# Reading an antibody interface with a YlxR domain protein

The binder covers a surface of strands, loops and helical segments on a bacterial YlxR domain-containing protein. Every structure and binding effect described here is inferred by computation, and none has been measured.

Target sequence: MKGKKKSPLRKCVITNDMKPKKELIRIVRTPEGEVLLDHTSKKSGRGAYISSDQSVIEEAKKKNTLARHLKVDIPEQLYEELLLEANKGNKS

Starting antibody Fv: VH: QVQLVQSGAEVKKPGSSVKVSCKASGGNFRDYEHHWVRQAPGQGLEWMGEISLLLGSTDYNQRFKGRVTITADESTSTAYMELSSLRSEDTAVYYCARLYLAPDGEVTVIWGQGTLVTVSS VL: DIVMTQTPLSLSVTPGQPASISCRSSQSLGKSQAKYGIHWYLQKPGQSPQLLIYELSNRASGVPDRFSGSGSGTDFTLKISRVEAEDVGVYYCMQRGKPPLTFGQGTKLEIK

Predicted structure:
């Protein structure tokens, strides 16, 4: 990896692919135990990144991978929010 | 396949700092949670904190209240733990441990060999 | 902080006999906190700890099937169906469901 290191990369916890943060959605479990999307990348708590991609989000739901990384039950509404967020970037 | 090799034993005076290194051989350094755990003589295990390049986060046991700094250098595949303001009660073996949660759900944890830090007056 | 309390603190077992180690958390762990957050470690004499059971009940790679883990809420158990000489050491439960990560005080297993 000798390319430019100025792009902050994070791993999608579903695919294991390294991606720029702008291609990912951060989900956080707050210290209070609430699970939500973190548009700022600065919310306190345990976070995970997932690709902003419908098929990846559906895979995460099927395998329950976010719950394993965040150690909390993932409400169904969160997956709906993730799908909506992924669609905002997909205008083609 | 991943091996963790820690820096050697150290003897330190009270009030000083120690920085222990943990070098990985093999594997993708960014894939892991890097944990530090210490064990005082004759005692159990105490978690000090972690850094995760995967999650982009650092977390500390508040018991140490700012005395611990955990960092990572991806270019050398090395994690570091620095403990400042050393006291005799900090005499312990310091372990690094590396946790990997595979996409298929398997968990592996690899431990370094431990680094004895002795704090003596 | 969640305190993990192990019982017994010491076990002396005849080879071939079963052993059971209890670990109790000071707070009830939620379903996902327990499922994904409970690990068991063995520290053999003179060695670093090694993972035995991850995420409540899964054996780590290379761990014999005589080891099993279970539990929920506040109560977690490690069982060894037939103790062997190589099983000597100190067993630690650990929770990573709610930071800070905390270990039990350890259970020393010896051969009688």

Numbering runs sequentially along each chain. Binder residues are marked VH or VL, and unmarked residues belong to the target. Each variant is built on and compared with the template, the best design so far.

## The VH loops

Is VH Leu55Asp expected to increase affinity for the target?

No; little change is expected. In CDR-H2, VH Leu55 rests against the target's Gly47. Aspartate keeps that contact, hydrogen bonds to the Gly47 backbone and forms a salt bridge with Arg26. Nearby, VH Glu33 packs against Arg46 and VH Glu50 pairs with its charge. These added contacts do not explain the neutral result, and the template stays unchanged.

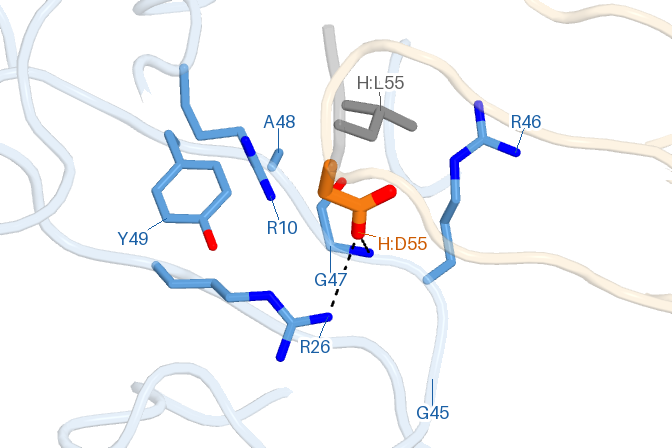
VH Leu55Asp near Arg26 and Gly47, with the old side chain gray, the new one orange and target residues blue. Only one of the repeated predictions is pictured each time, with dashes for its possible hydrogen bonds; only those that persist from model to model count as bonds in the text.

Is VH Glu50Arg tolerated without loss of affinity?

No, predicted affinity falls. This CDR-H2 glutamate only grazes Arg46, and with arginine the complex cannot be modelled reliably. Repulsion between neighboring positive charges is a likely cause. The glutamate stays.

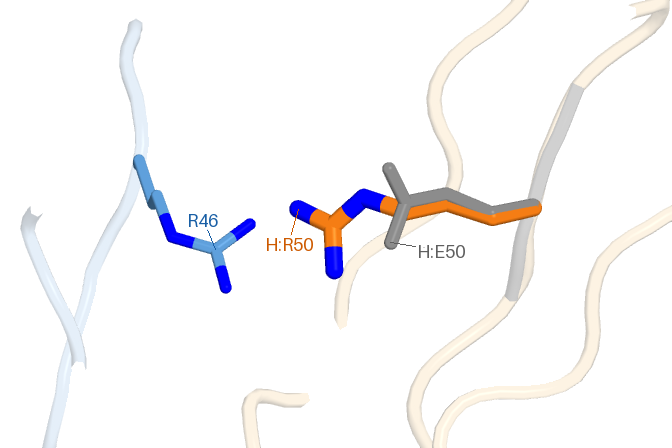
VH Glu50Arg laid onto the earlier design's pose, beside the target's Arg46.

Is VH Glu33Tyr positive, negative or null for affinity?

Negative, by prediction. VH Glu33 in CDR-H1 forms a salt bridge with Arg46, whereas the tyrosine's placement is uncertain. A bulky, neutral ring probably cannot replace that charge pairing, and the substitution is dropped.

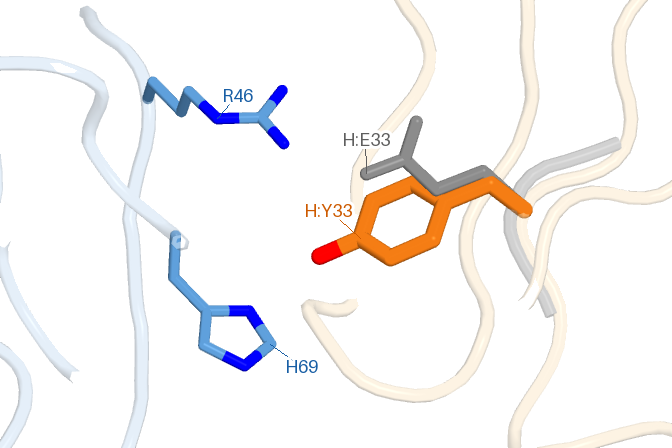
VH Glu33Tyr laid onto the earlier design's pose, with the target's Arg46 and His69.

Does VH Leu101Thr outperform the template at binding?

No, it is predicted to underperform. The CDR-H3 leucine lies against Arg68 and His69 on a target helix, while the variant yields no dependable binding arrangement. Shorter and more polar, threonine may cover this patch poorly. Leucine is retained.

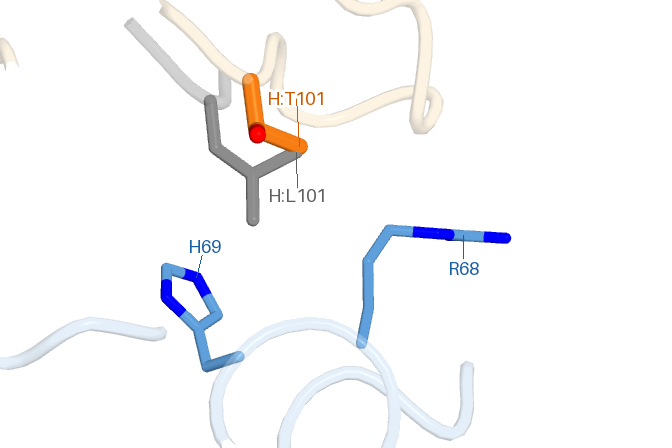
VH Leu101Thr beside the target's Arg68 and His69.

Is VH Leu55Asp/Tyr100Arg expected to increase affinity?

Yes, an increase is expected, and this variant becomes the template. VH Asp55 again adds bonds to Arg26 and the Gly47 backbone. VH Glu50 gains a salt bridge with Arg46, while VH Leu54 loses its packing against Lys11. In CDR-H3, VH Tyr100 only brushes Asn16, and its replacement finds no lasting partner. Since VH Leu55Asp alone is neutral, the arginine seems to help, by itself or with the aspartate, though its contacts do not show how.

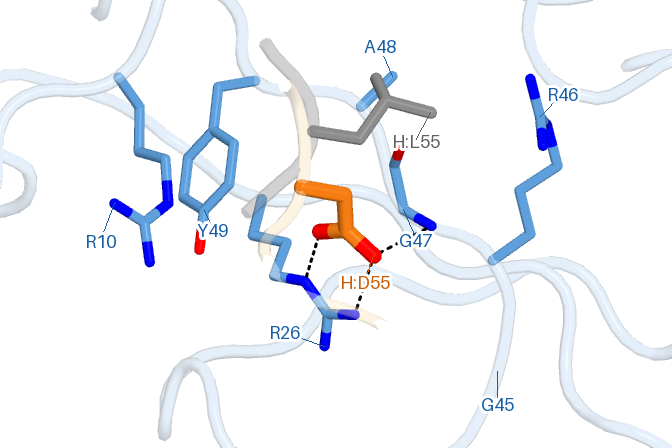
The VH Leu55Asp substitution of this pair, near the target's Arg26, Arg46 and Gly47.

## CDR-L1 and the VH contacts across the interface

Is VL Tyr36Arg tolerated without loss of affinity?

Yes, and predicted affinity even improves greatly, making this the template. The CDR-L1 tyrosine packs against Ala67, Arg68 and Lys71. Arginine lies along Ala67, Arg68 and Val72 and forms a salt bridge with Asp73, where VL Ser32 gives up contacts to Val72 and Asp73. Lys71 now pairs with VH Glu33 and VH Glu50, and VH Arg30 meets Met18. Arginine probably suits this site because its long stem can pack while its charged tip reaches the acid.

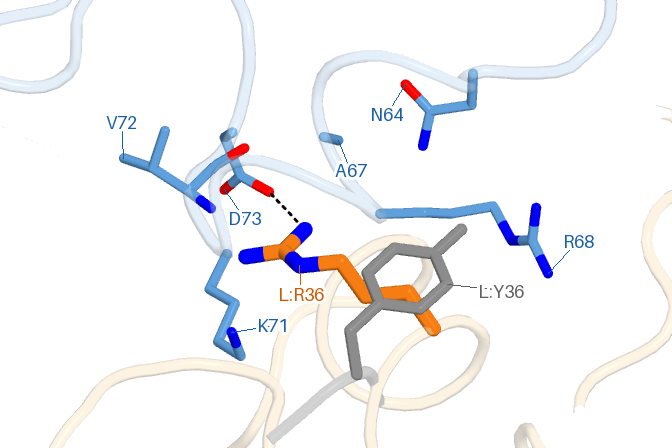
VL Tyr36Arg among the target's Ala67, Arg68, Lys71, Val72 and Asp73.

Is VH Asp55Ala/VL Arg36Tyr positive, negative or null for affinity?

Negative, the prediction suggests, so neither substitution is kept. Alanine touches Arg46 and makes a backbone hydrogen bond with Gly47, but lacks the aspartate's bridge to Arg26. Tyrosine keeps Ala67 and Arg68 but loses Val72 and Asp73. Packing elsewhere against Met18, Arg46 and Lys71 also disappears. The lost charge pairs plausibly matter, though the cost cannot be divided between the substitutions.

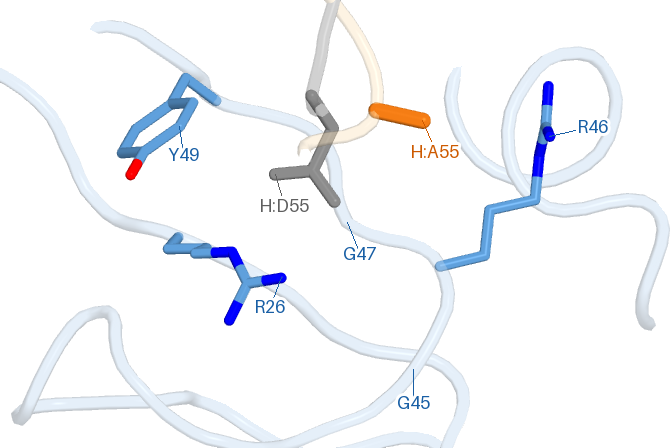
VH Asp55Ala near the target's Arg26, Arg46 and Gly47.

Does VH Asp59Leu/Gly105Ile outperform the template?

No, its modelled binding is far weaker, and it is set aside. In CDR-H2, VH Asp59 forms a salt bridge with Arg29, whereas leucine merely skims Arg29 and Arg46. In CDR-H3, the backbone of VH Gly105 hydrogen bonds to Arg68, whereas isoleucine holds no consistent contact. New hydrogen bonds from VL Arg36 and VL Arg96 to the helix backbone apparently fail to compensate. Either substitution, or both, could be responsible.

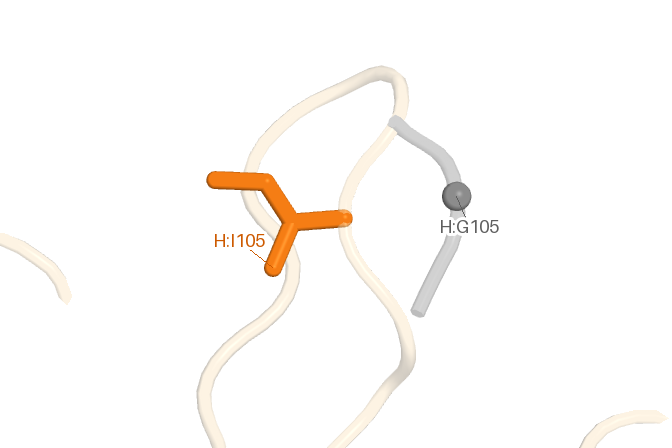
VH Gly105Ile, with the old binder laid onto the new pose and no target residue close enough to draw.

Is VH Asp59Tyr expected to increase affinity?

No; a large decrease is expected, and aspartate stays. The salt bridge with Arg29 gives way to a glancing contact, and VH Arg30 leaves Met18. This variant isolates VH position 59 and suggests, consistent with the leucine variant, that neutral bulk cannot replace its charge.

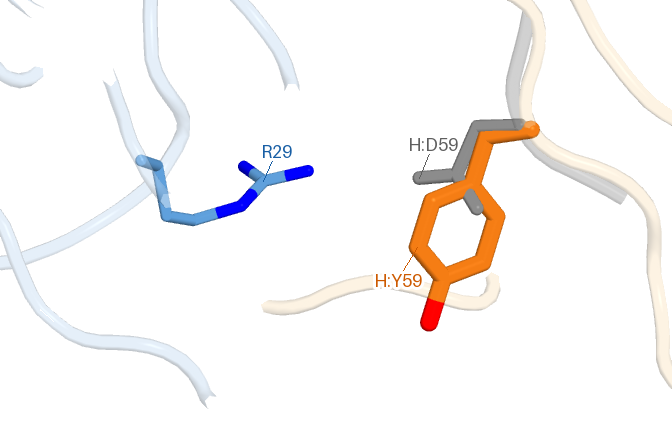
VH Asp59Tyr beside the target's Arg29.

Is VL Arg36Phe tolerated without loss of affinity?

No, computed affinity drops sharply, so arginine remains. Phenylalanine still lies against Ala67 and Arg68 but loses Val72 and the bridge to Asp73. Although VL Ser32 recovers contacts there, Lys71 parts from VH Glu33 and VH Glu50, and VH Ser52 leaves Arg46. Like tyrosine, this ring seems to supply helix packing without supporting the wider charge network.

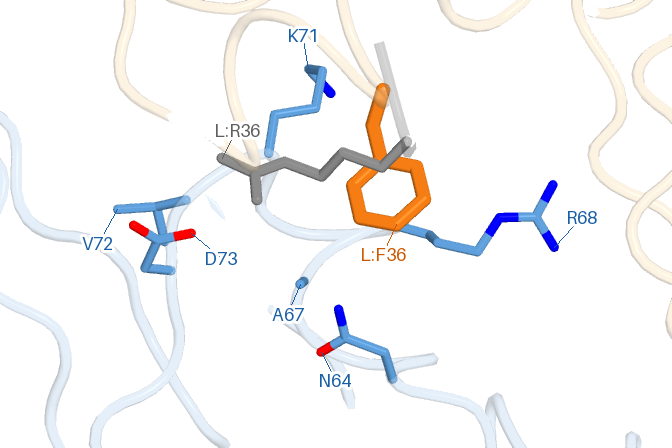
VL Arg36Phe near the target's Ala67, Arg68, Val72 and Asp73.

## CDR-H1 and CDR-H2 along the target's strands

Is VH Arg30Asn positive, negative or null for affinity?

Most likely null, as computed. The CDR-H1 arginine leans on Met18, and asparagine makes no persistent contact. That packing appears to contribute little overall. The template keeps its arginine.

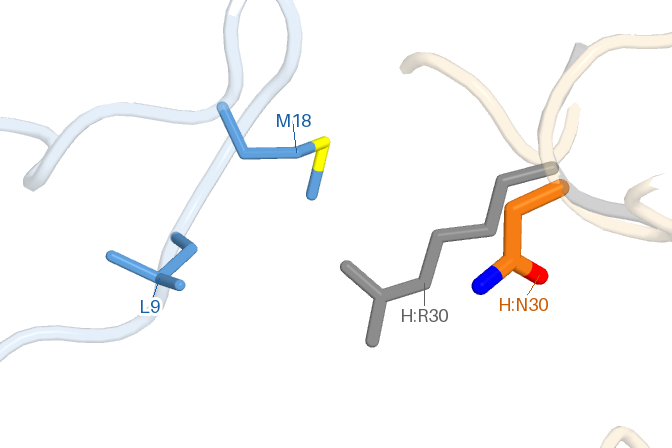
VH Arg30Asn near the target's Leu9 and Met18.

Does VH Leu54Ile outperform the template?

No, they are predicted to perform alike, and leucine stays. In the current template this CDR-H2 residue again touches Lys11, while isoleucine touches Val13 instead. The similar hydrophobic side chains seem to trade contacts of comparable value.

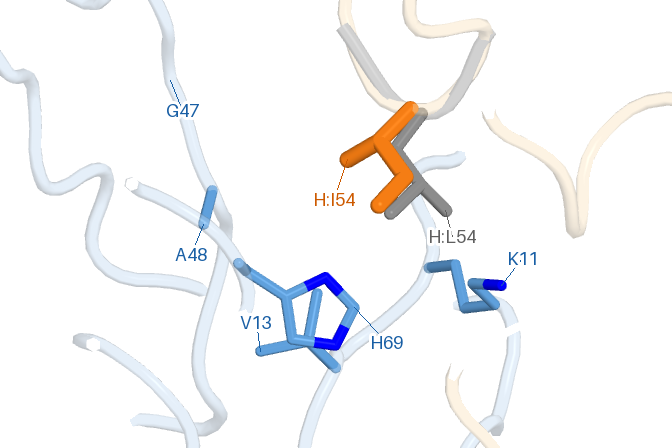
VH Leu54Ile near the target's Lys11 and Val13.

Is VH Glu50Ile expected to increase affinity?

No; a steep decrease is expected, and the variant is discarded. VH Glu50 now bridges to both Arg46 and Lys71, and isoleucine leaves the binding geometry unresolved. With both a positive and a hydrophobic replacement faring worse, negative charge is probably what this position needs.

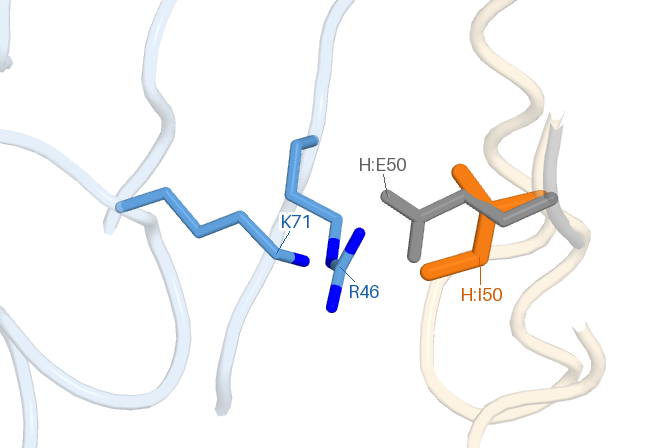
VH Glu50Ile laid onto the earlier design's pose, with the target's Arg46 and Lys71.

Is VH Glu33Tyr/Leu54Lys tolerated without loss of affinity?

No, a large loss is predicted, and the template stands. VH Glu33 pairs with Arg46 and Lys71, and VH Leu54 rests on Lys11, but neither replacement can be placed with confidence. The tyrosine is already unfavorable alone in the starting design. Lysine may add repulsion near Lys11, although its own effect is untested.

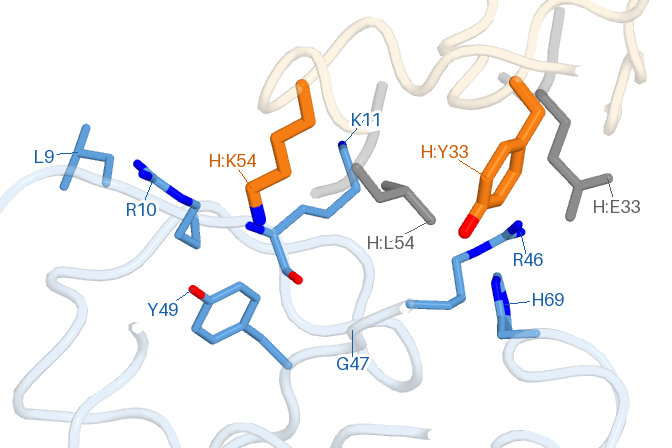
VH Glu33Tyr/Leu54Lys laid onto the earlier design's pose, near the target's Lys11, Arg46 and His69.

Is VH Gly56Asp positive, negative or null for affinity?

Positive, by prediction, and it is carried forward. This CDR-H2 glycine has no stable target contact, whereas aspartate forms a salt bridge with Arg10. Engaging that basic side chain apparently outweighs the loss of VH Ser52 packing against Arg46.

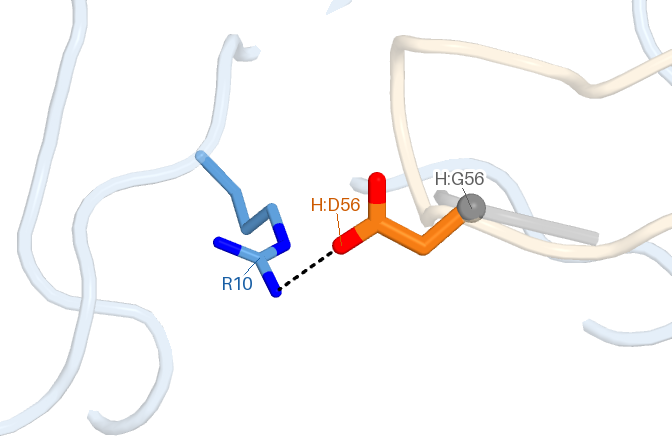
VH Gly56Asp beside the target's Arg10.

## The whole interface

The best design combines VH Leu55Asp/Gly56Asp/Tyr100Arg with VL Tyr36Arg. It is predicted to bind far better than the starting antibody, and its interface is modelled with confidence.

Final sequence: VH: QVQLVQSGAEVKKPGSSVKVSCKASGGNFRDYEHHWVRQAPGQGLEWMGEISLLDDSTDYNQRFKGRVTITADESTSTAYMELSSLRSEDTAVYYCARLRLAPDGEVTVIWGQGTLVTVSS VL: DIVMTQTPLSLSVTPGQPASISCRSSQSLGKSQAKRGIHWYLQKPGQSPQLLIYELSNRASGVPDRFSGSGSGTDFTLKISRVEAEDVGVYYCMQRGKPPLTFGQGTKLEIK

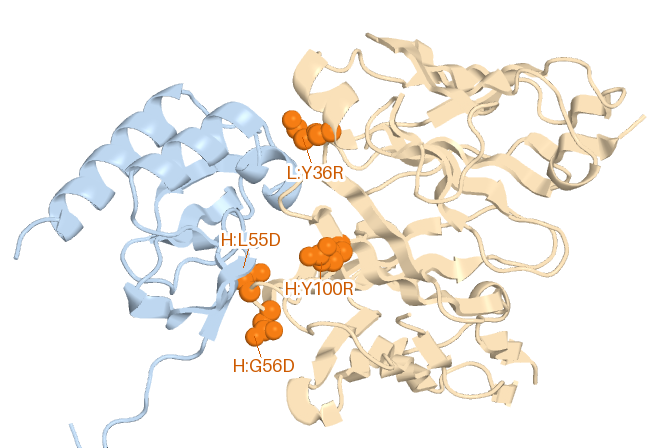
The final complex, with the target pale blue, the binder pale orange and side chains that differ from the start as orange spheres.

The predictions favor acidic side chains facing this largely basic surface: VH Glu33 and VH Glu50 at Arg46 and Lys71, and VH Asp56 at Arg10. VH Asp55 reaches Arg26, though a gain appears only alongside VH Arg100. VH Asp59 is also worth keeping, even though its bridge to Arg29 is not evident in the final model. VH Asp31 and VL Glu55 pair with Lys11 and Arg68 respectively, but their importance is untested.

Along the helix and the loop after it, the predictions favor hydrophobic VH Leu101 against Arg68 and His69, and especially the long, positive VL Arg36 reaching Asp73. There is some freedom at VH positions 30 and 54, which accept asparagine and isoleucine respectively. The changes to avoid, by these predictions, are swapping the acids at VH 33, 50 or 59 for bulky neutral or positive residues, shortening VH Leu101 to a polar residue, and placing an aromatic ring at VL 36.